# A nanobody interface with thiosulfate sulfurtransferase

The target is thiosulfate sulfurtransferase from Robiginitomaculum sp., possibly a single domain of it: MLCLQFRHDMKSRHVNVYEAQELLKTTPDMVVLDLRTADEFEMFYIVDAVNLDCESEFFERRINQLDRDVPYLIHCHSGGRSIKVLELFKEHGFKNITHMDGGLREWMHTELPLISNWSI

The starting binder is a 121-residue nanobody: QVQLQESGGGLVQAGGSLRLSCAASGRTSRIELMGWFRQAPGKEREFVAAIIWSTGSTNYADSVKGRFTISRDNAKNTVYLQMNSLKPEDTAVYYCAAAADGSDYYLEVYWGQGTQVTVSS

Structure prediction before any mutation:
Amino acid sequence: MLCLQFRHDMKSRHVNVYEAQELLKTTPDMVVLDLRTADEFEMFYIVDAVNLDCESEFFERRINQLDRDVPYLIHCHSGGRSIKVLELFKEHGFKNITHMDGGLREWMHTELPLISNWSI
Amino acid sequence: QVQLQESGGGLVQAGGSLRLSCAASGRTSRIELMGWFRQAPGKEREFVAAIIWSTGSTNYADSVKGRFTISRDNAKNTVYLQMNSLKPEDTAVYYCAAAADGSDYYLEVYWGQGTQVTVSS
């Protein structure tokens, strides 16, 4: 029941950066959660992204305040931080979570739109 | 670890030009973004210009648009700032900055020691 059922329940969508951009275009209520530090976020970010540092001691409390019925696209810099917390979202009842593999690092290597405001 | 060395600063008359260079050394294969900041006496350090290393996309502070141009030489791990039509308010210490992957998890920012630019009227 545990391992095999868990893997089947892990049908949450994983997308590359181009698929993520297309998904954002076709899902207007999707919210981008940028799980990087505030300092990283202030360098550049995807338009309209909300910054929630997943290594903050307040992270779990912050995600508990989010609407479970809203579709979310989550990412970090390279995917390493965001993948580690994907299960936490599911444990908290989020049913529509999409993970952007490669993170903002891959996004930066494309011509996709990016807000750049390097203020640090 | 990335080390940055600025050069090209100096004294110049208003309306003149200077070209700053910043050479990066160390673990330079991880650089994603390089840029320039400046700090005038009694003021906060402010953004001037940046360039995304992979694409060459640039961004400028409004106060320098049309006068300053950032460029790169990826083979030399060097960024340049061409400063034209200089004004006395451009007087500052100019700092090179690089944002680089310190690990696969984070971007880290590295700073140069700064180079003085003085624009006399």

Residues are numbered sequentially along each chain, not by an antibody scheme. At the outset, the binder's CDR3 meets a polar patch of the target comprising Glu40, Glu55, His77, Arg81 and Arg105, and rests against neighbouring Met43 and Phe44. CDR1 and CDR2 reach the target helix bearing Met108 and His109, while framework and loop residues surround Trp118 and Ile120 in the target's tail.

All structures and binding effects described here are computed predictions, not laboratory measurements. Each mutant is made from, and compared with, the best design so far, called the incumbent.

## The loops around the site

With T55A in place, the binder is predicted to underperform the incumbent. Binder Thr55 lies against target His109, and alanine may be too short to do so, although the mutant cannot be placed reliably enough to tell.

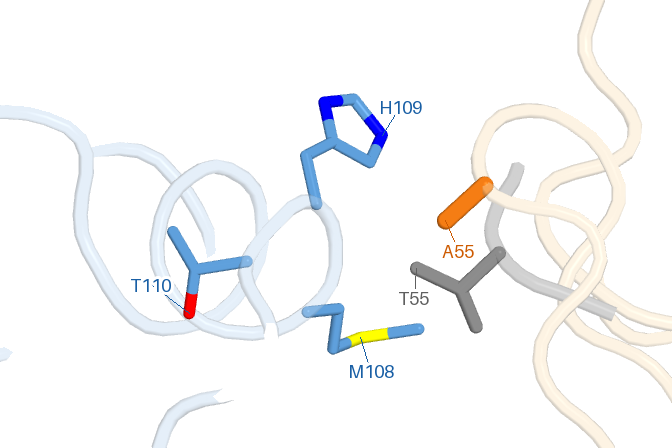
T55A beside target Met108, His109 and Thr110, with the old side chain gray, the new one orange and target residues blue. The close-ups each come from a single predicted structure, whose polar contacts are dashed; some don't hold up in repeat predictions, and the text doesn't count them.

After R30S+Y106K, the modelled interface is about as stable as before, and the incumbent stays. Binder position 30 makes no lasting contact in either form. Lysine replaces the tyrosine's hydrogen bond to target Glu55 with a salt bridge, but repulsion from nearby target Arg81 may offset that attraction.

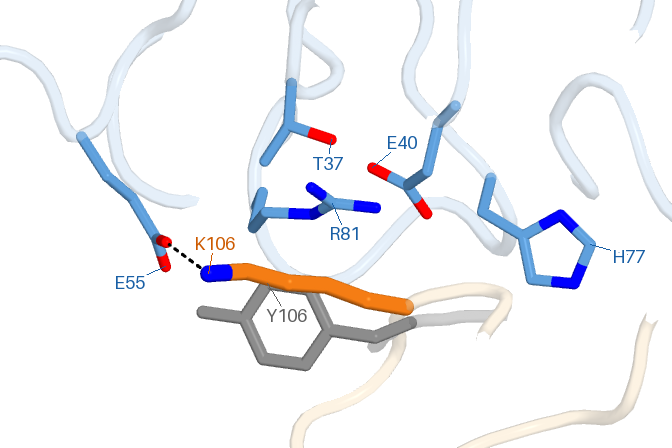
Y106K among target Thr37, Glu40, Glu55, His77 and Arg81.

The L33A mutant is predicted to bind better and becomes the incumbent. Leucine touches target Phe44 and Trp118, whereas alanine keeps only Phe44, which binder Ile52 now also reaches. The smaller side chain plausibly lets its neighbours settle around that ring.

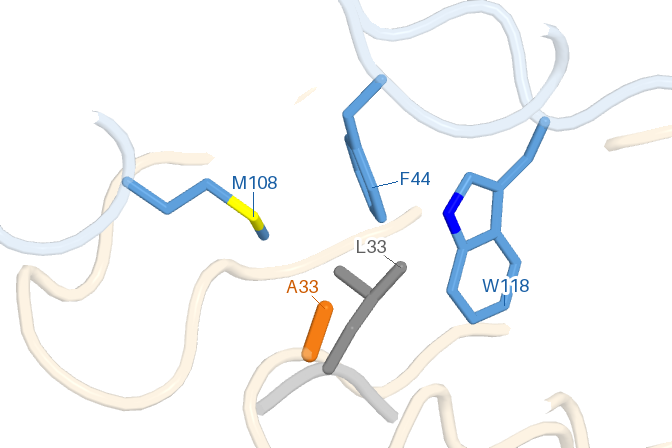
L33A near target Phe44, Met108 and Trp118.

With N59L+L107R, the binder likely ranks far below the incumbent. Binder Asn59 normally hydrogen-bonds to the backbone of target Ser116, and binder Leu107 nestles among target Glu40, Met43, Phe44 and His77. Losing that bond or burying a charge could each be costly, but the mutant's placement is too uncertain to separate them.

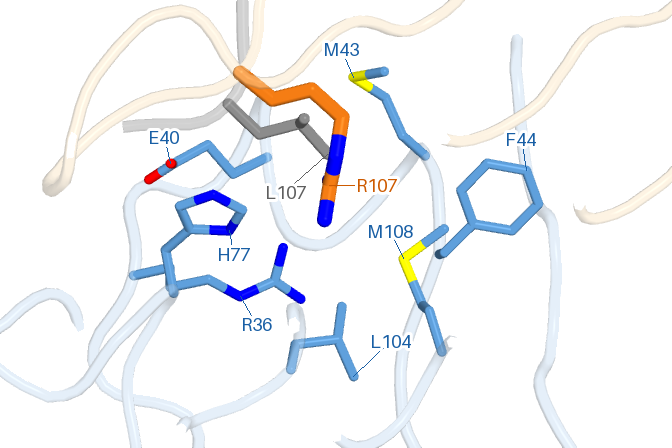
L107R amid target Glu40, Met43, Phe44 and His77.

With I52N+D101L in place, predicted binding falls short of the incumbent's. Binder position 52 trades packing against target Phe44 and Met108 for a hydrogen bond to the latter's backbone. Binder Leu101 still touches target Arg105 but loses the aspartate's salt bridge to it and hydrogen bond to target His77. Binder Glu32 takes over both partners, giving up its bond to target His109.

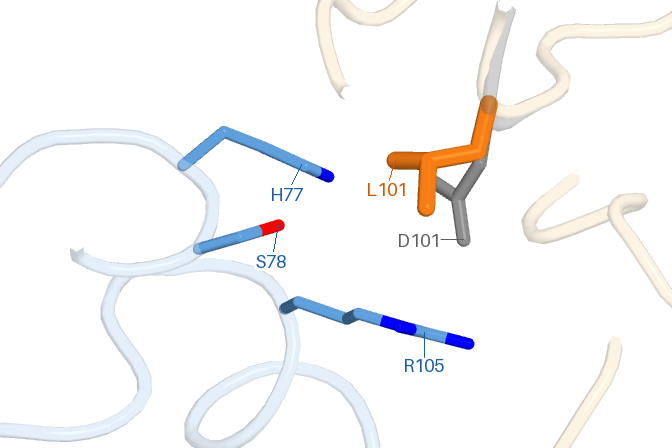
D101L beside target His77, Ser78 and Arg105.

## CDR3 and the polar patch

After Y106K+V109S, the interface is predicted to be more stable, and both changes join L33A in the incumbent. Binder Lys106 again pairs with target Glu55, while binder Ser109 only grazes target Met43, on which valine rested. Binder Glu32 also gains a salt bridge to target Arg105. Since Y106K brings no gain alongside R30S, the serine may matter, but neither change is tested alone.

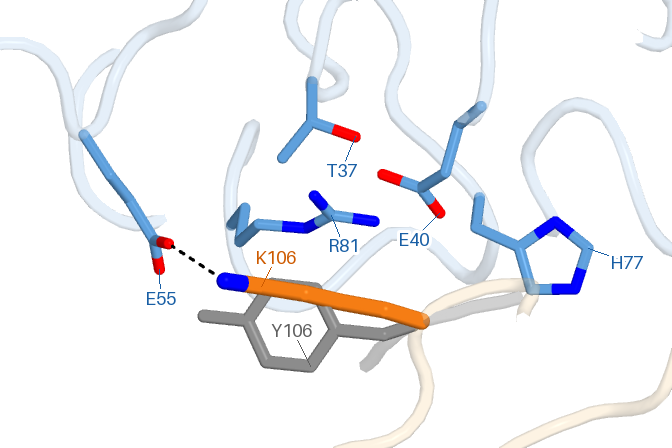
Y106K with target Glu40, Glu55 and Arg81.

With K106S, the binder likely ranks far below the incumbent. Serine loses the salt bridge to target Glu55 and scarcely reaches target Glu40 and Arg81, and binder Leu107 slips off target Phe44. The position seems to need both length and a polar tip.

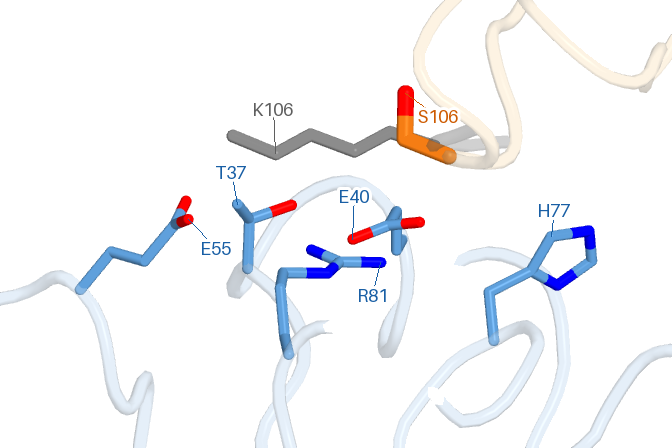
K106S near target Glu40, Glu55, His77 and Arg81.

With I52T+K106Y in place, the binder is expected to trail the incumbent. The restored tyrosine hydrogen-bonds to target Glu55, while threonine gives up the isoleucine's packing on target Phe44 and Met108. Either the lost salt bridge or the reduced hydrophobic contact could be responsible.

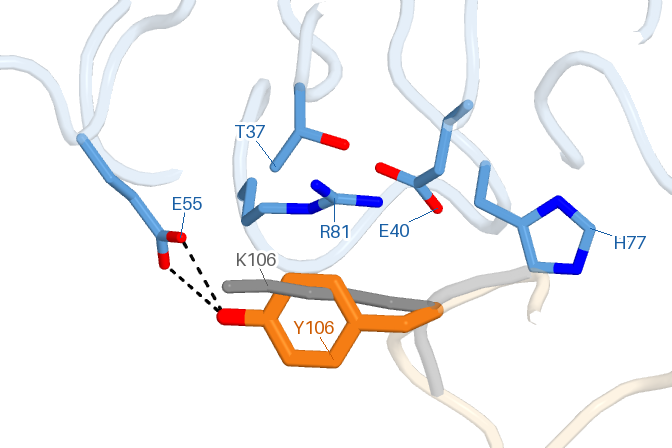
K106Y among target Thr37, Glu40, Glu55 and Arg81.

## CDR1, CDR2 and the target's helix and tail

After G35L+S109T, the modelled interface is much less stable. Both new side chains touch target Met43, and the leucine also reaches target Phe44. However, binder Phe37 and Arg45 lose target Ile120, and binder Ala97 loses target Trp118, suggesting that the added bulk displaces the tail.

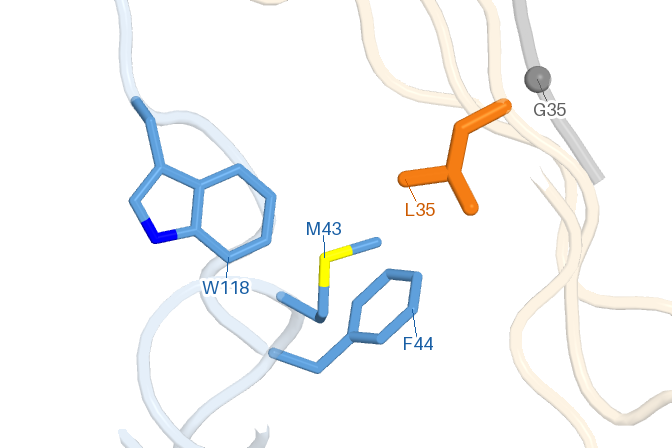
G35L beside target Met43, Phe44 and Trp118.

The S54P+A97L mutant is dropped, with weaker predicted binding. Proline stays against target His109 but lacks the serine's hydrogen bond to the backbone of target Met108. Leucine still meets target Trp118, yet binder Arg45 loses target Ile120, so the cost could arise at either site.

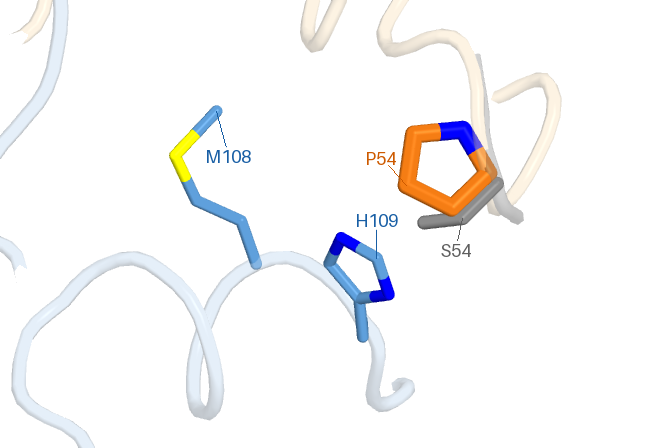
S54P against target Met108 and His109.

With E32Q+I52Y, the binder likely falls far behind the incumbent. Glutamine preserves the hydrogen bond to target His109 but, being neutral, cannot form the salt bridge to target Arg105. Tyrosine retains the isoleucine's partners and adds target Leu114, while binder Phe37 loses target Ile120. Lost charge and extra bulk are both possible causes.

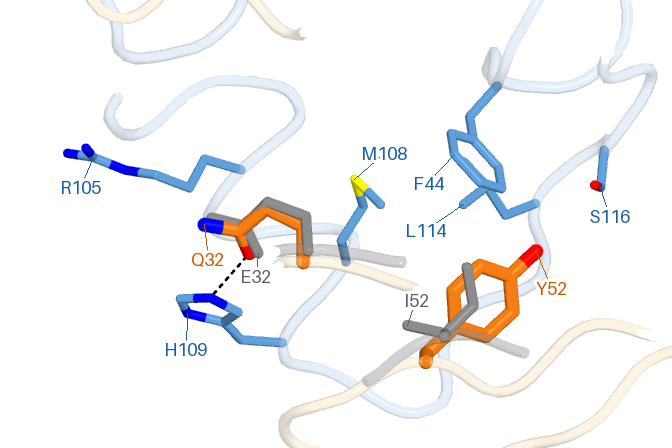
E32Q+I52Y with target Phe44, Arg105, Met108, His109 and Leu114.

With E32F in place, the binder is predicted to underperform the incumbent by a wide margin. The ring lies against target His77, Arg105, Met108 and His109, but forfeits the glutamate's salt bridge and hydrogen bond, and CDR2 loses some of its hold on the helix. Nonpolar packing appears a poor substitute for an acid here.

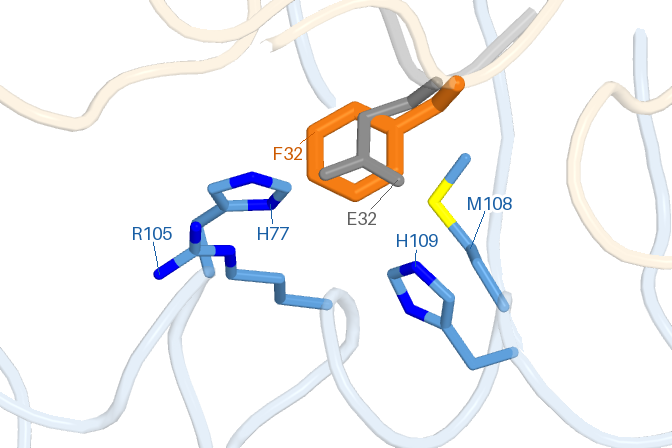
E32F among target His77, Arg105, Met108 and His109.

After A33I, the computed interface is far less stable. Isoleucine touches target Trp118, as the original leucine did, while binder Ile52 loses target Phe44 and binder Phe37 and Arg45 lose target Ile120. Together with L33A, this suggests that a large side chain here obstructs its neighbours.

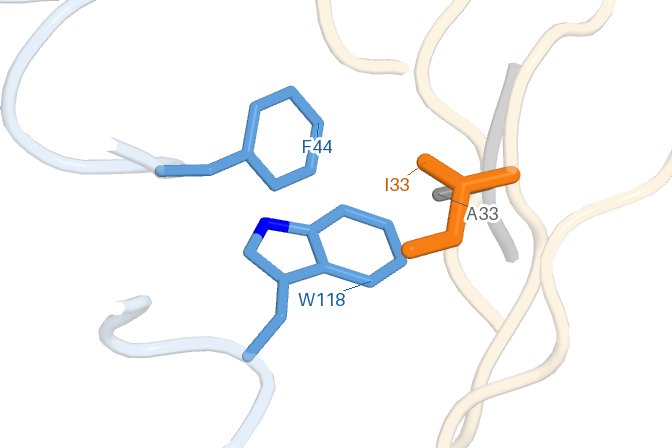
A33I beside target Phe44 and Trp118.

## Around target Trp118

The M34W+A97S mutant is predicted to bind worse and is set aside. Before and after, binder position 34 only brushes target Trp118 and position 97 rests against it. The contacts do not explain the decline.

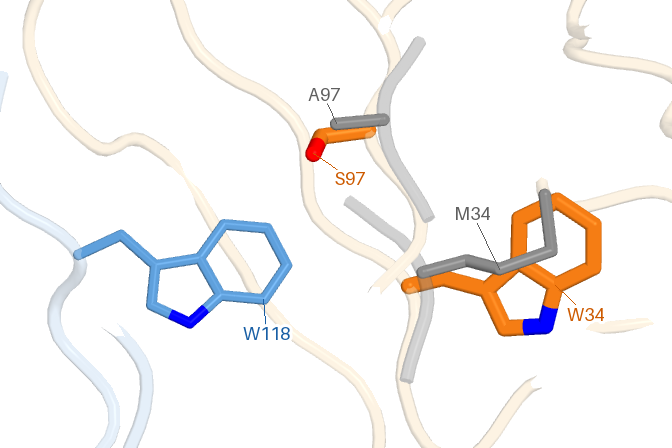
M34W+A97S near target Trp118.

With A98H, the binder likely ranks below the incumbent. Alanine and histidine both make only glancing contact with target Trp118, so the interface again offers no clear cause.

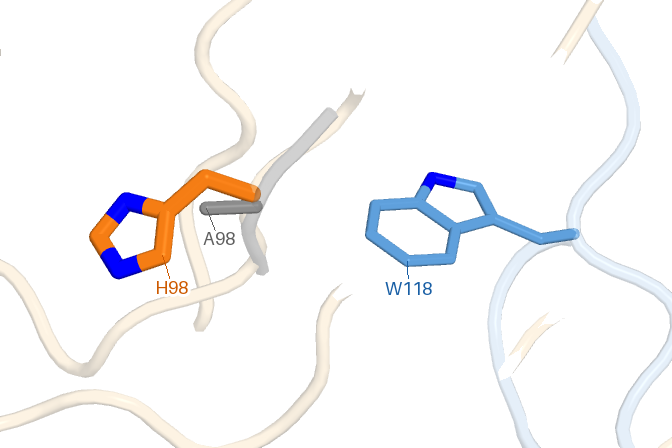
A98H near target Trp118.

## CDR3 against target Met43 and Phe44

With L107Y in place, predicted binding is far weaker than the incumbent's. Tyrosine keeps target Phe44 and His77 and reaches Met108, but loses target Met43 and the backbone hydrogen bond to target Glu40. The salt bridges of binder Glu32 and Lys106 also disappear, as though the ring shifts the surrounding loops.

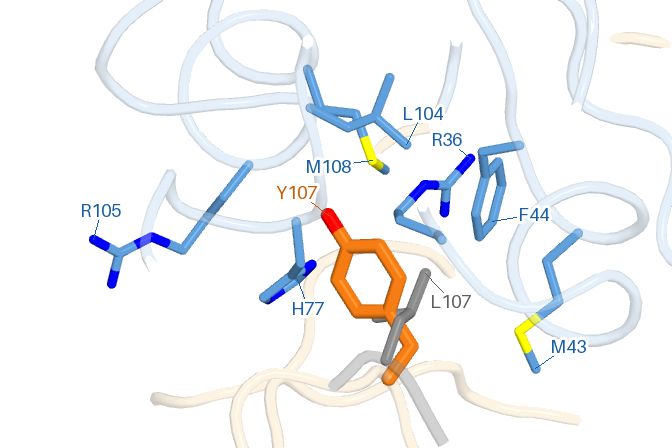
L107Y amid target Met43, Phe44, His77 and Met108.

After Y105H+L107Q, the modelled interface is less stable. Histidine engages target Ser78, Arg81 and Arg105, where tyrosine made little contact. Glutamine keeps the backbone bond to target Glu40 but loses target Phe44. Binder Glu32 also leaves target Arg105 and His109 for His77, which loses its bond to binder Asp101, so the new polar contacts seem to come at the expense of existing ones.

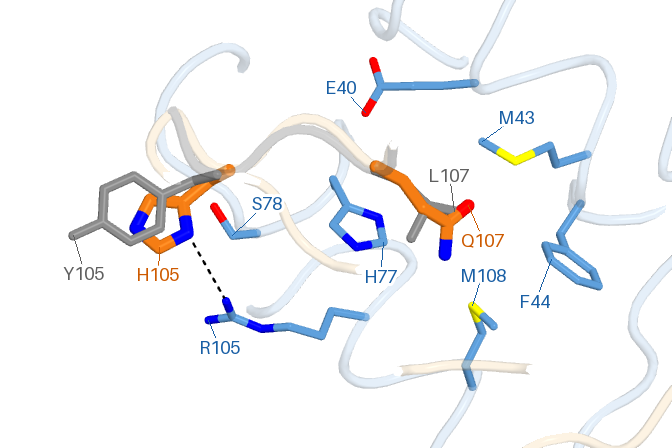
Y105H+L107Q with target Glu40, Phe44, His77, Ser78 and Arg105.

The G35R+L107F mutant is dropped, its predicted binding being far worse. Phenylalanine preserves the leucine's contacts and adds target Met108. Arginine reaches target Met43, Trp118 and the backbone of Ile120, but binder Phe37 loses both tail residues and binder Arg45 loses target Ile120. This resembles the disruption seen with G35L+S109T, although neither mutant isolates position 35.

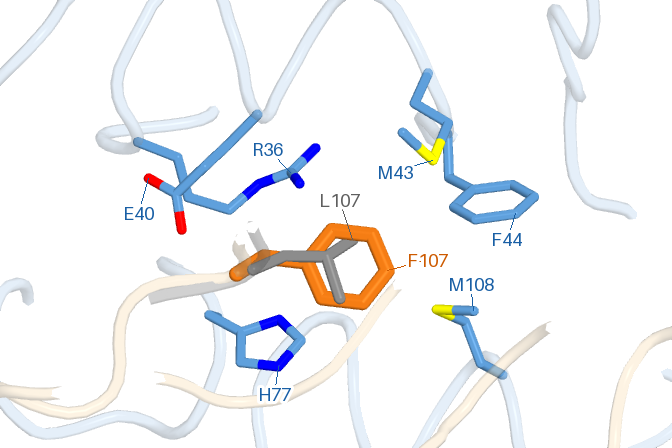
L107F among target Glu40, Met43, Phe44, His77 and Met108.

## The interface as a whole

The best design carries L33A+Y106K+V109S and is predicted to bind far better than the starting nanobody: QVQLQESGGGLVQAGGSLRLSCAASGRTSRIEAMGWFRQAPGKEREFVAAIIWSTGSTNYADSVKGRFTISRDNAKNTVYLQMNSLKPEDTAVYYCAAAADGSDYKLESYWGQGTQVTVSS

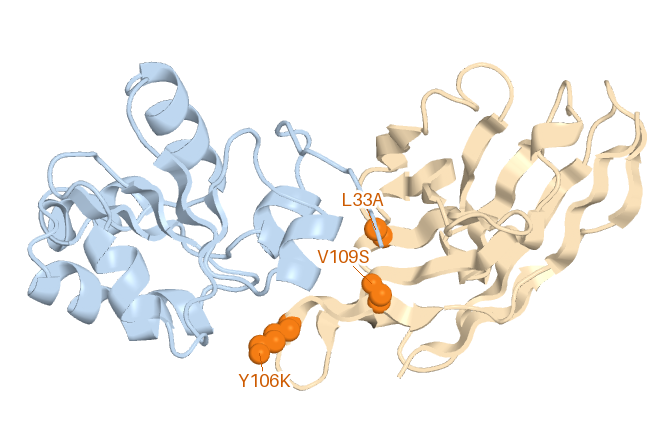
The final complex, with the target pale blue, the binder pale orange and side chains that differ from the start as orange spheres.

The predictions favor a hydrophobic centre flanked by complementary charges. Binder Leu107 suits the surface formed by target Met43, Phe44 and His77, and binder Ile52 covers target Phe44 and Met108. Around them, the acids at binder positions 32 and 101 pair with target Arg105, and a long side chain at binder position 106, lysine in the best design, reaches target Glu55. The small polar binder residues Ser54, Thr55 and Asn59 line the target's helix and the start of its tail.

The predictions also favor leaving room for target Trp118 and Ile120 to lie against the framework. That means alanine at binder position 33 and, on the weaker evidence of paired changes, Gly35, Ala97 and Ser109. They discourage bulk near this tail, removing the charge at position 32, shortening positions 55 or 106, and replacing Leu107, even when the new side chain gains contacts of its own.